# A nanobody against Marseillevirus translation initiation factor 1

The surface that this nanobody covered joined a loop near the target's N-terminus, rich in proline and hydrophobic side chains, to a central loop and neighbouring helices. The target was translation initiation factor 1 from Marseillevirus LCMAC202, or possibly one domain of it.

Target sequence: MNTLNFTAKNPFNPVNIDEDDQKTYKLHLHVQQRNARQRITTLTGLPNTYDFKTLLKDIKKRYCCSGFVADDLKATDNRFNKLLQFTGDQRNSIAKYLVAQKVAEQKDITIHGY

Starting nanobody: QVQLQESGGGLVQAGGSLRLSCAASAAISFFLAVGWYRQAPGKERAAAAAAEGNGTTKAADSVKGRFTISRDNAKNTVYLQMNSLKPEDTAVYYCAAWLFRRREPAYWGQGTQVTVSS

Predicted starting complex, target first:
Amino acid sequence: MNTLNFTAKNPFNPVNIDEDDQKTYKLHLHVQQRNARQRITTLTGLPNTYDFKTLLKDIKKRYCCSGFVADDLKATDNRFNKLLQFTGDQRNSIAKYLVAQKVAEQKDITIHGY
Amino acid sequence: QVQLQESGGGLVQAGGSLRLSCAASAAISFFLAVGWYRQAPGKERAAAAAAEGNGTTKAADSVKGRFTISRDNAKNTVYLQMNSLKPEDTAVYYCAAWLFRRREPAYWGQGTQVTVSS
């Protein structure tokens, strides 16, 4: 049956996310100390079909930081197996950016502390 | 608020071609996906084609091989090239955009009519 309905799975669901999965997926921003003088920020949770190169380029330009896209080797879900890493503690700046650029809503983002 | 504006619809004879355009008021690179739905008379709105952020494209079986979606990120524009048109392709065509964590499009255009005469 090729008929789509509003509550059924859509063949154009880019992430192939079930309704239950939607309630649990969030973007995660972590910070860690690499050495006495260097902190890094890691963003996880974006689907691997996302345009990471464009997002990375814009964040680096806007916040004058370094960064890269990498495979998240600890990921258990292949749909979300990429991460973005940035120099510095960029958690709050990146969260505001993601909301302002309509990538996500504030409720979709978890900022992990300290 | 993101606005999507379709253009390029019209009347065409069966076997002909049309190219639809969808101009976005925001950068299309930041959407999870962009695409096209269509609603034929008396039918529910159905997905036709979509392009994901990484360049992967999808198309409904009924239009595979005939419709090609593409996008120009610099112009914030999505295109639907429709070839070998059939009368059953007659519909209002809507541009749509997906955000993170959403199965359904977050933004819709107002639609453009495509009419294919036999």
């Amino acid at each position: 049956m090729n008929t789509l309905n509003f509550t059924a799975k859509n063949p154009f669901n880019p992430v192939n996310i079930d309704e239950d999965d939607q309630k649990t997926y969030k973007l995660h921003l972590h910070v860690q100390q690499r050495n006495a003088r260097q902190r890094i920020t890691t963003l996880t949770g974006l689907p691997n079909t996302y345009d990471f190169k464009t997002l990375l380029k814009d964040i680096k330009k806007r916040y004058c930081c370094s960064g890269f896209v990498a495979d998240d080797l600890k990921a258990t879900d292949n749909r979300f197996n990429k991460l973005l890493q940035f120099t510095g503690d960029q958690r709050n700046s990146i969260a505001k950016y993601l909301v302002a650029q309509k990538v996500a809503e504030q409720k979709d983002i978890t900022i992990h502390g300290y | 608020q993101v606005q999507l504006q379709e253009s390029g619809g019209g009347l065409v004879q069966a076997g002909g071609s049309l190219r639809l355009s969808c101009a976005a008021s925001a950068a299309i690179s930041f959407f999870l996906a962009v695409g096209w739905y269509r609603q034929a008379p008396g039918k529910e709105r159905a997905a036709a084609a979509a392009a994901e952020g990484n360049g992967t494209t999808k198309a409904a079986d009924s239009v595979k091989g005939r419709f090609t979606i593409s996008r120009d990120n610099a112009k914030n524009t999505v295109y639907l090239q429709m070839n070998s048109l059939k009368p059953e392709d007659t519909a209002v065509y809507y541009c749509a955009a997906w955000l993170f964590r959403r199965r359904e499009p977050a933004y819709w255009g107002q639609g453009t009519q495509v009419t294919v005469s036999s």

All structures and effects on binding came from computation, and none was measured. Residues are numbered sequentially along each chain, without an antibody numbering scheme. Each variant carried one change to the binder and was compared with the reference, the best design up to that point.

## p.Arg103Thr

Arg103, in the binder's third complementarity-determining region (CDR3), only grazed target residues Phe6, Asn10, Asn13, Ile17 and Gln22. With threonine there, the variant ranked about the same and was not kept. Thr103 packed on target Ile17 and Asp18, so the long, positive side chain seemed dispensable.

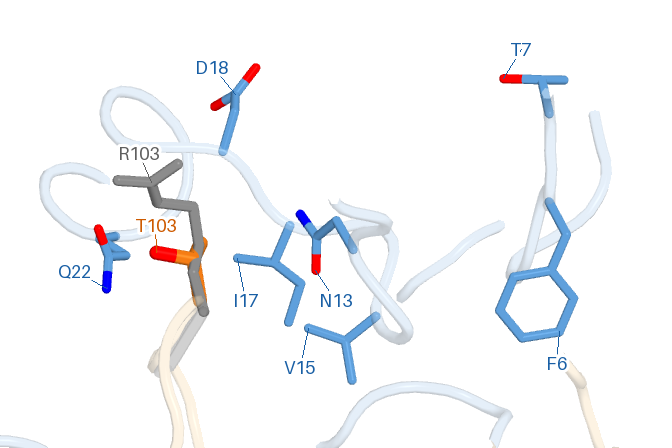
The p.Arg103Thr change near target Ile17 and Asp18, with the old side chain gray, the new one orange and target residues blue. Throughout, dashed lines are the polar contacts of just the one model drawn; some don't hold up in repeat predictions, and the text doesn't count them.

## p.Arg103Tyr

The same loosely engaged arginine became tyrosine. Predicted binding was essentially unchanged, and arginine stayed. Tyr103 lay against target Thr7, Asp18, Glu19 and Gln22, and its backbone hydrogen-bonded to Gln22. Additional contacts did not necessarily make a better design.

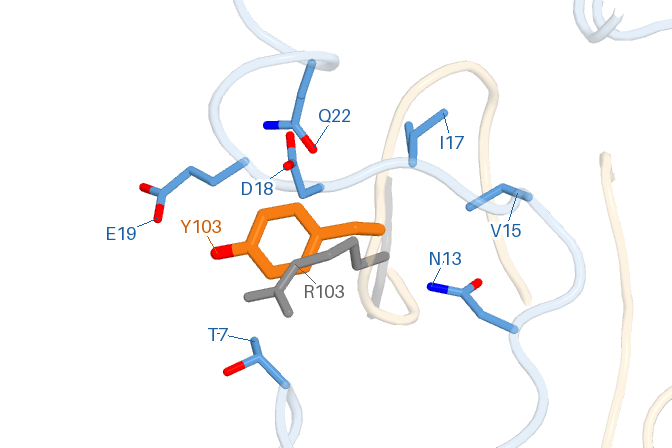
The p.Arg103Tyr change beside target Asp18, Glu19 and Gln22.

## p.Ala50Ser

Binder Ala50, in CDR2, rested on target Phe12 and was replaced by serine. This variant ranked level with the reference and was set aside. Ser50 touched target Pro14 instead, apparently trading one small contact for another.

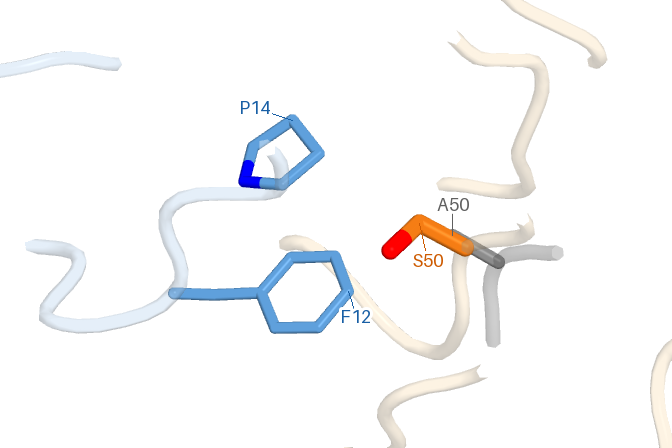
The p.Ala50Ser change with target Phe12 and Pro14.

## p.Arg101Gln

Arg101 in CDR3 packed on target Gln22 and Tyr25 and hydrogen-bonded to both, but lay near the like charge of target Lys26. Glutamine made no appreciable difference to the ranking and was not adopted. It kept only the Tyr25 packing, while binder Arg45 reached target Phe6. Relief from repulsion may have offset the lost bonds.

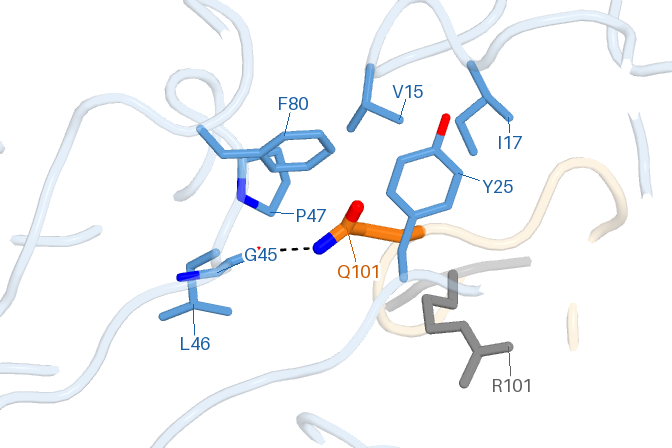
The p.Arg101Gln change near target Tyr25 and Pro47.

## p.Leu99Gln

Leu99 in CDR3, which leaned on target Lys102, was changed to glutamine. The modelled interface improved, and this variant became the reference. Gln99 hydrogen-bonded to the backbone of target Lys102 and packed on Ala104, while binder Arg103 gained contacts with target Asp18 and Gln22. An exposed backbone offers polar partners that leucine cannot use, which probably favored the amide.

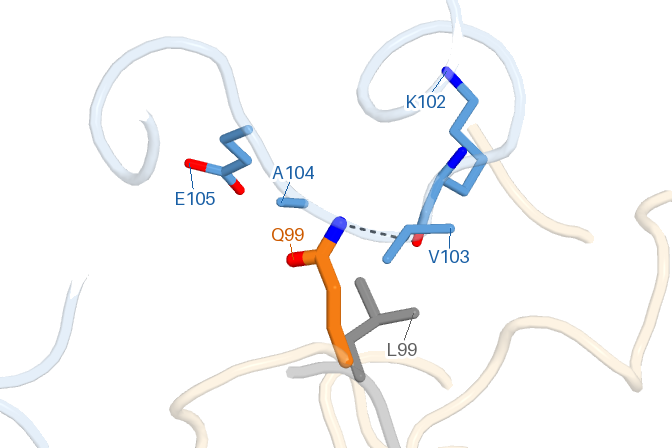
The p.Leu99Gln change with target Lys102 and Ala104.

## p.Glu52Leu

In this reference, Glu52 in CDR2 packed only on target Thr49. Substituting leucine was predicted to boost binding, and the change was carried forward. Leu52 spanned target Pro14 and Thr49, and binder Ala50 and Lys58 also met Pro14. A proline ring and a threonine methyl group likely suited leucine better than a carboxylate, which is costly to shield from water.

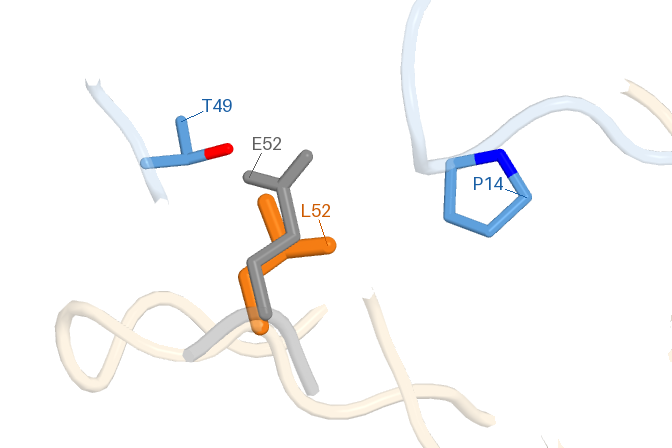
The p.Glu52Leu change with target Pro14 and Thr49.

## p.Phe100Leu

Phe100 in CDR3 sat among target Lys26, Leu27, Leu46, Pro47, Ala104 and Asp108, with a main-chain hydrogen bond to Val103. The leucine variant ranked lower and was dropped. Leu100 still found hydrophobic partners, including target Leu27, Leu46 and Pro47, but lost the hydrogen bond, and binder Gln99 left target Ala104. The smaller side chain presumably filled this pocket less well than a flat ring.

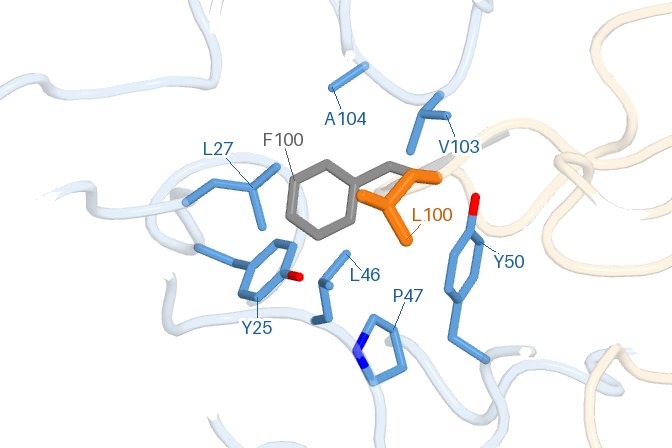
The p.Phe100Leu change among target Leu27, Leu46, Pro47 and Val103.

## p.Gly53Thr

Gly53 in CDR2, joined to target Thr49 by a backbone-to-backbone hydrogen bond, became threonine. The variant ranked far worse. Thr53 still bonded to the Thr49 backbone, but the original main-chain pairing was gone, and binder Phe30 lost target Asp58. Such a close approach may have left no room for a branched side chain.

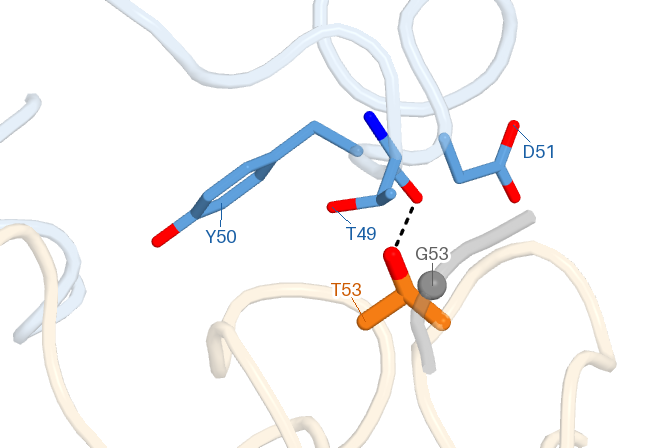
The p.Gly53Thr change beside target Thr49, Tyr50 and Asp51.

## p.Leu52Gly

Glycine replaced binder Leu52, which bridged target Pro14 and Thr49. The modelled interface deteriorated sharply. Gly52 scarcely reached Thr49, the binder shifted, and its Phe30 lost a backbone hydrogen bond to target Tyr50. The leucine therefore seemed to steady contacts well beyond its own.

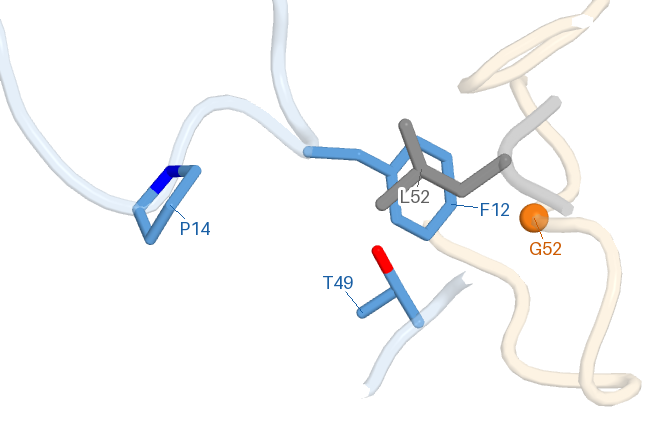
The p.Leu52Gly change with target Phe12, Pro14 and Thr49.

## p.Gly53Arg

Binder Gly53, still paired with the backbone of target Thr49, was changed to arginine. This variant was expected to be a much weaker binder. No reliable binding arrangement emerged, so there were no new contacts to interpret. Together with threonine, the result suggested that this position needed glycine's small size or backbone freedom.

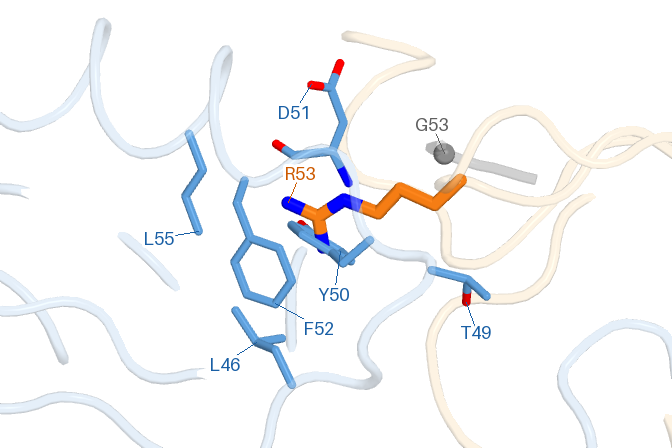
The p.Gly53Arg variant laid onto the reference pose, near target Thr49, Tyr50 and Asp51.

## p.Phe100His

Histidine took the place of binder Phe100 in the pocket around target Leu27, Leu46 and Pro47. The variant ranked far lower. His100 hydrogen-bonded to the target Tyr25 backbone and touched Leu27, but gave up the remaining packing and the bond to Val103. With leucine also falling short, the pocket appeared to need both size and hydrophobicity.

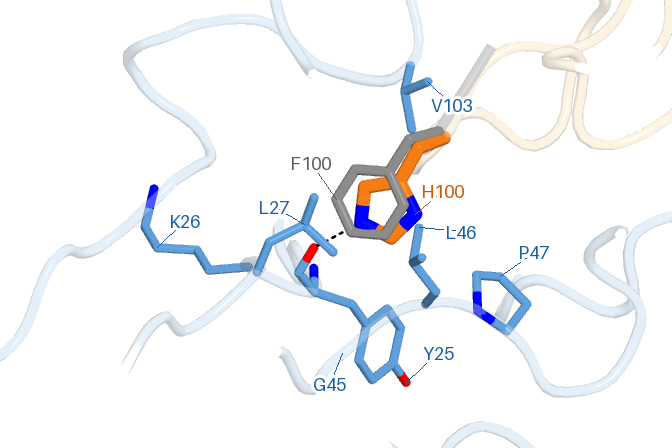
The p.Phe100His change near target Tyr25, Leu27 and Pro47.

## p.Leu52Ala

Binder Leu52, lying across target Pro14 and Thr49, was shortened to alanine. The change was predicted to diminish binding and was not kept. Ala52 touched target Phe12 and Thr49 in a shifted pose. Binder Tyr37 gained contacts with target Ala8 and Lys9, but binder Phe30 again lost its bond to target Tyr50. A methyl group was probably too short to hold the original arrangement.

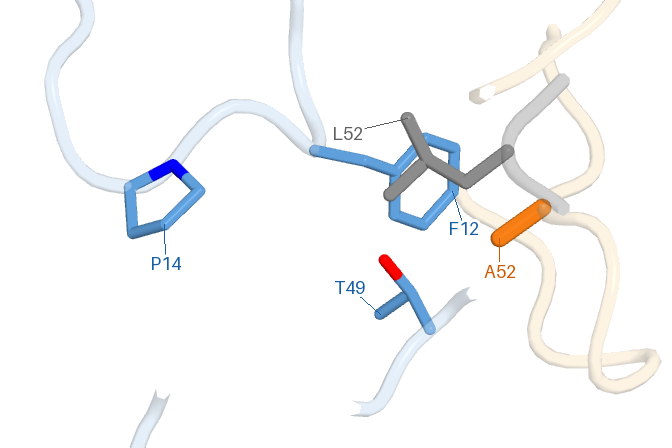
The p.Leu52Ala change with target Phe12, Pro14 and Thr49.

## p.Arg101Gly

Binder Arg101 now contacted target Gln22 and Tyr25 and formed a salt bridge with Asp108, while remaining close to Lys26. Replaced by glycine, it gave a variant that ranked higher and became the reference. The Gly101 backbone hydrogen-bonded to target Gln22, and binder Phe100 gained packing on target Tyr25. Since glutamine had removed the charge without benefit, extra room or flexibility was the likelier explanation.

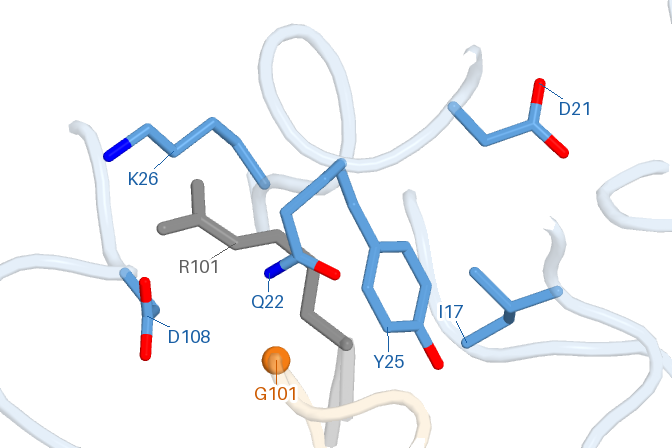
The p.Arg101Gly change near target Gln22, Tyr25, Lys26 and Asp108.

## p.Gly101Phe

Binder Gly101, whose contact was that backbone bond to target Gln22, became phenylalanine. The variant ranked worse, and glycine stayed. Phe101 packed on target Ile17, Tyr25, Pro47 and Phe80, but binder Trp98, Phe100 and Arg103 lost target Val15, Gly45 and Asp18, respectively. The ring seemed to gain its contacts at its neighbours' expense.

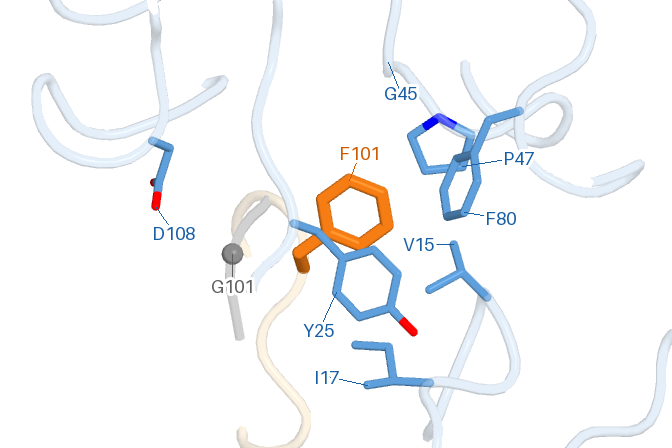
The p.Gly101Phe change among target Ile17, Tyr25, Pro47 and Phe80.

## p.Arg103Lys

By now, binder Arg103 packed on target Ile17, Asp18 and Glu19, with a salt bridge to Glu19. Lysine left the ranking about where it was and was not adopted. Its backbone hydrogen-bonded to target Asn10, and binder Ala47 met target Pro11. The lost salt bridge had apparently contributed little, as is common for exposed ion pairs.

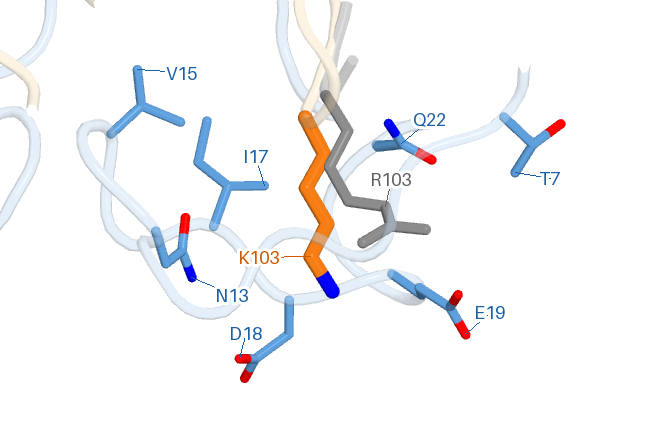
The p.Arg103Lys change near target Ile17, Asp18 and Glu19.

## p.Gly101Tyr

Tyrosine was placed at binder Gly101, the backbone partner of target Gln22. Predicted binding diminished greatly. Tyr101 hydrogen-bonded to target Glu105 and packed on it and Asp108, but the Gln22 bond disappeared, as did the contact of binder Gln99 with target Ala104. Again, a bulky side chain probably disturbed how the loop sat.

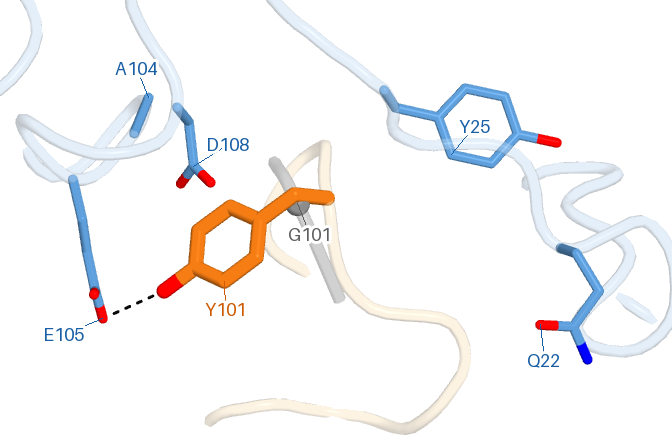
The p.Gly101Tyr change near target Gln22, Glu105 and Asp108.

## p.Phe31Ile

Phe31 in CDR1, which only brushed target Tyr50, was changed to isoleucine. The variant ranked lower and was discarded. Ile31 was equally remote, although binder Phe100 and Arg103 lost target Gly45 and Asp18. Direct contacts did not explain the result; the ring may have supported the binder's own loops.

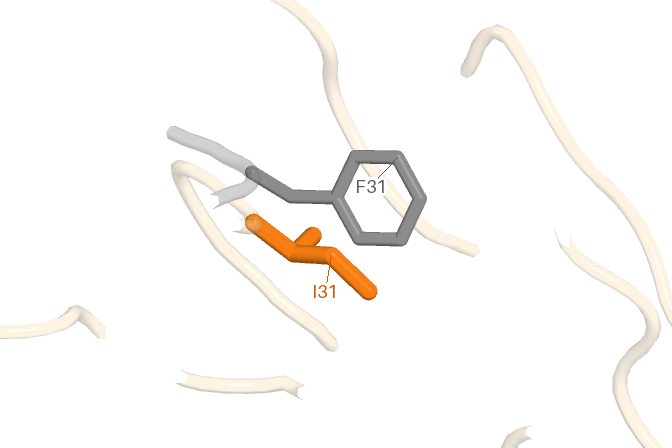
The p.Phe31Ile change, with no target residue close enough to be drawn.

## p.Arg103Tyr in the updated reference

Tyrosine was tried again at binder Arg103, this time replacing a salt bridge to target Glu19 and packing on Ile17 and Asp18. The modelled interface neither improved nor deteriorated, so arginine remained. Tyr103 rested on target Ile17, Glu19 and Gln22, further suggesting that this position accepted varied chemistry.

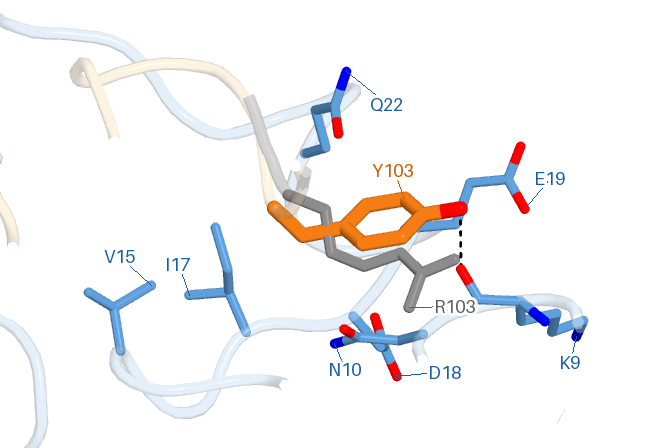
The p.Arg103Tyr change beside target Ile17, Glu19 and Gln22.

## p.Gly101Glu

Glutamate replaced binder Gly101, with its backbone bond to target Gln22. A far weaker binder was expected from this change. Glu101 packed only on target Tyr25, and binder Trp98, Phe100 and Arg103 lost the same contacts as with phenylalanine. Crowding could again explain this, perhaps compounded by repulsion from target Asp108.

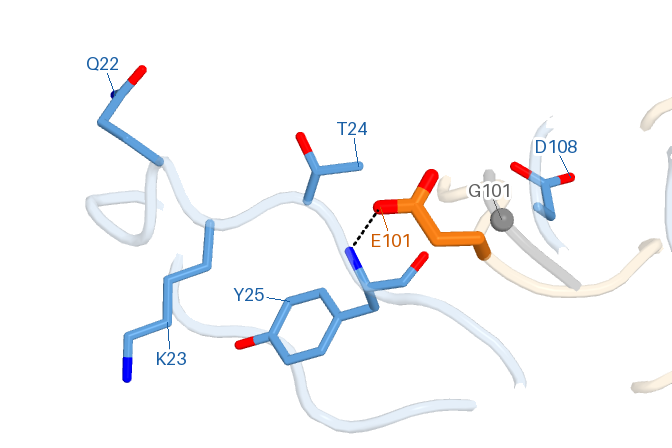
The p.Gly101Glu change near target Gln22, Tyr25 and Asp108.

## The final design and what the target favored

The best design combined p.Glu52Leu, p.Leu99Gln and p.Arg101Gly. It ranked far higher than the starting nanobody, and its interface was predicted with confidence.

Final nanobody: QVQLQESGGGLVQAGGSLRLSCAASAAISFFLAVGWYRQAPGKERAAAAAALGNGTTKAADSVKGRFTISRDNAKNTVYLQMNSLKPEDTAVYYCAAWQFGRREPAYWGQGTQVTVSS

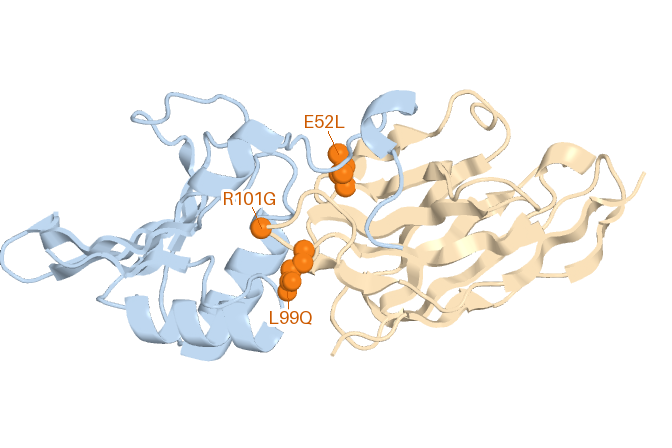
The final complex, with the target pale blue, the binder pale orange and the side chains that differ from the start as orange spheres.

The predictions favored hydrophobic anchors supported by hydrogen bonds to the target's backbone. Binder position 100 did best with phenylalanine against target Leu27, Leu46 and Pro47, and position 52 with leucine spanning target Pro14 and Thr49. At binder position 99, glutamine supplied a polar partner for the backbone of target Lys102. Binder Phe30 on the target's helices, and Leu32 and Trp98 near target Val15, also contributed to the modelled interface, though they were never varied.

Glycine was favored at binder positions 53 and 101, where the main chain itself bonded to target Thr49 and Gln22. Position 103 tolerated every substitution tried, and position 50 accepted serine. The predictions argued against adding side chains at either glycine, shortening Leu52, making Phe100 smaller or more polar, and assuming that a residue with little target contact, such as Phe31, was free to change.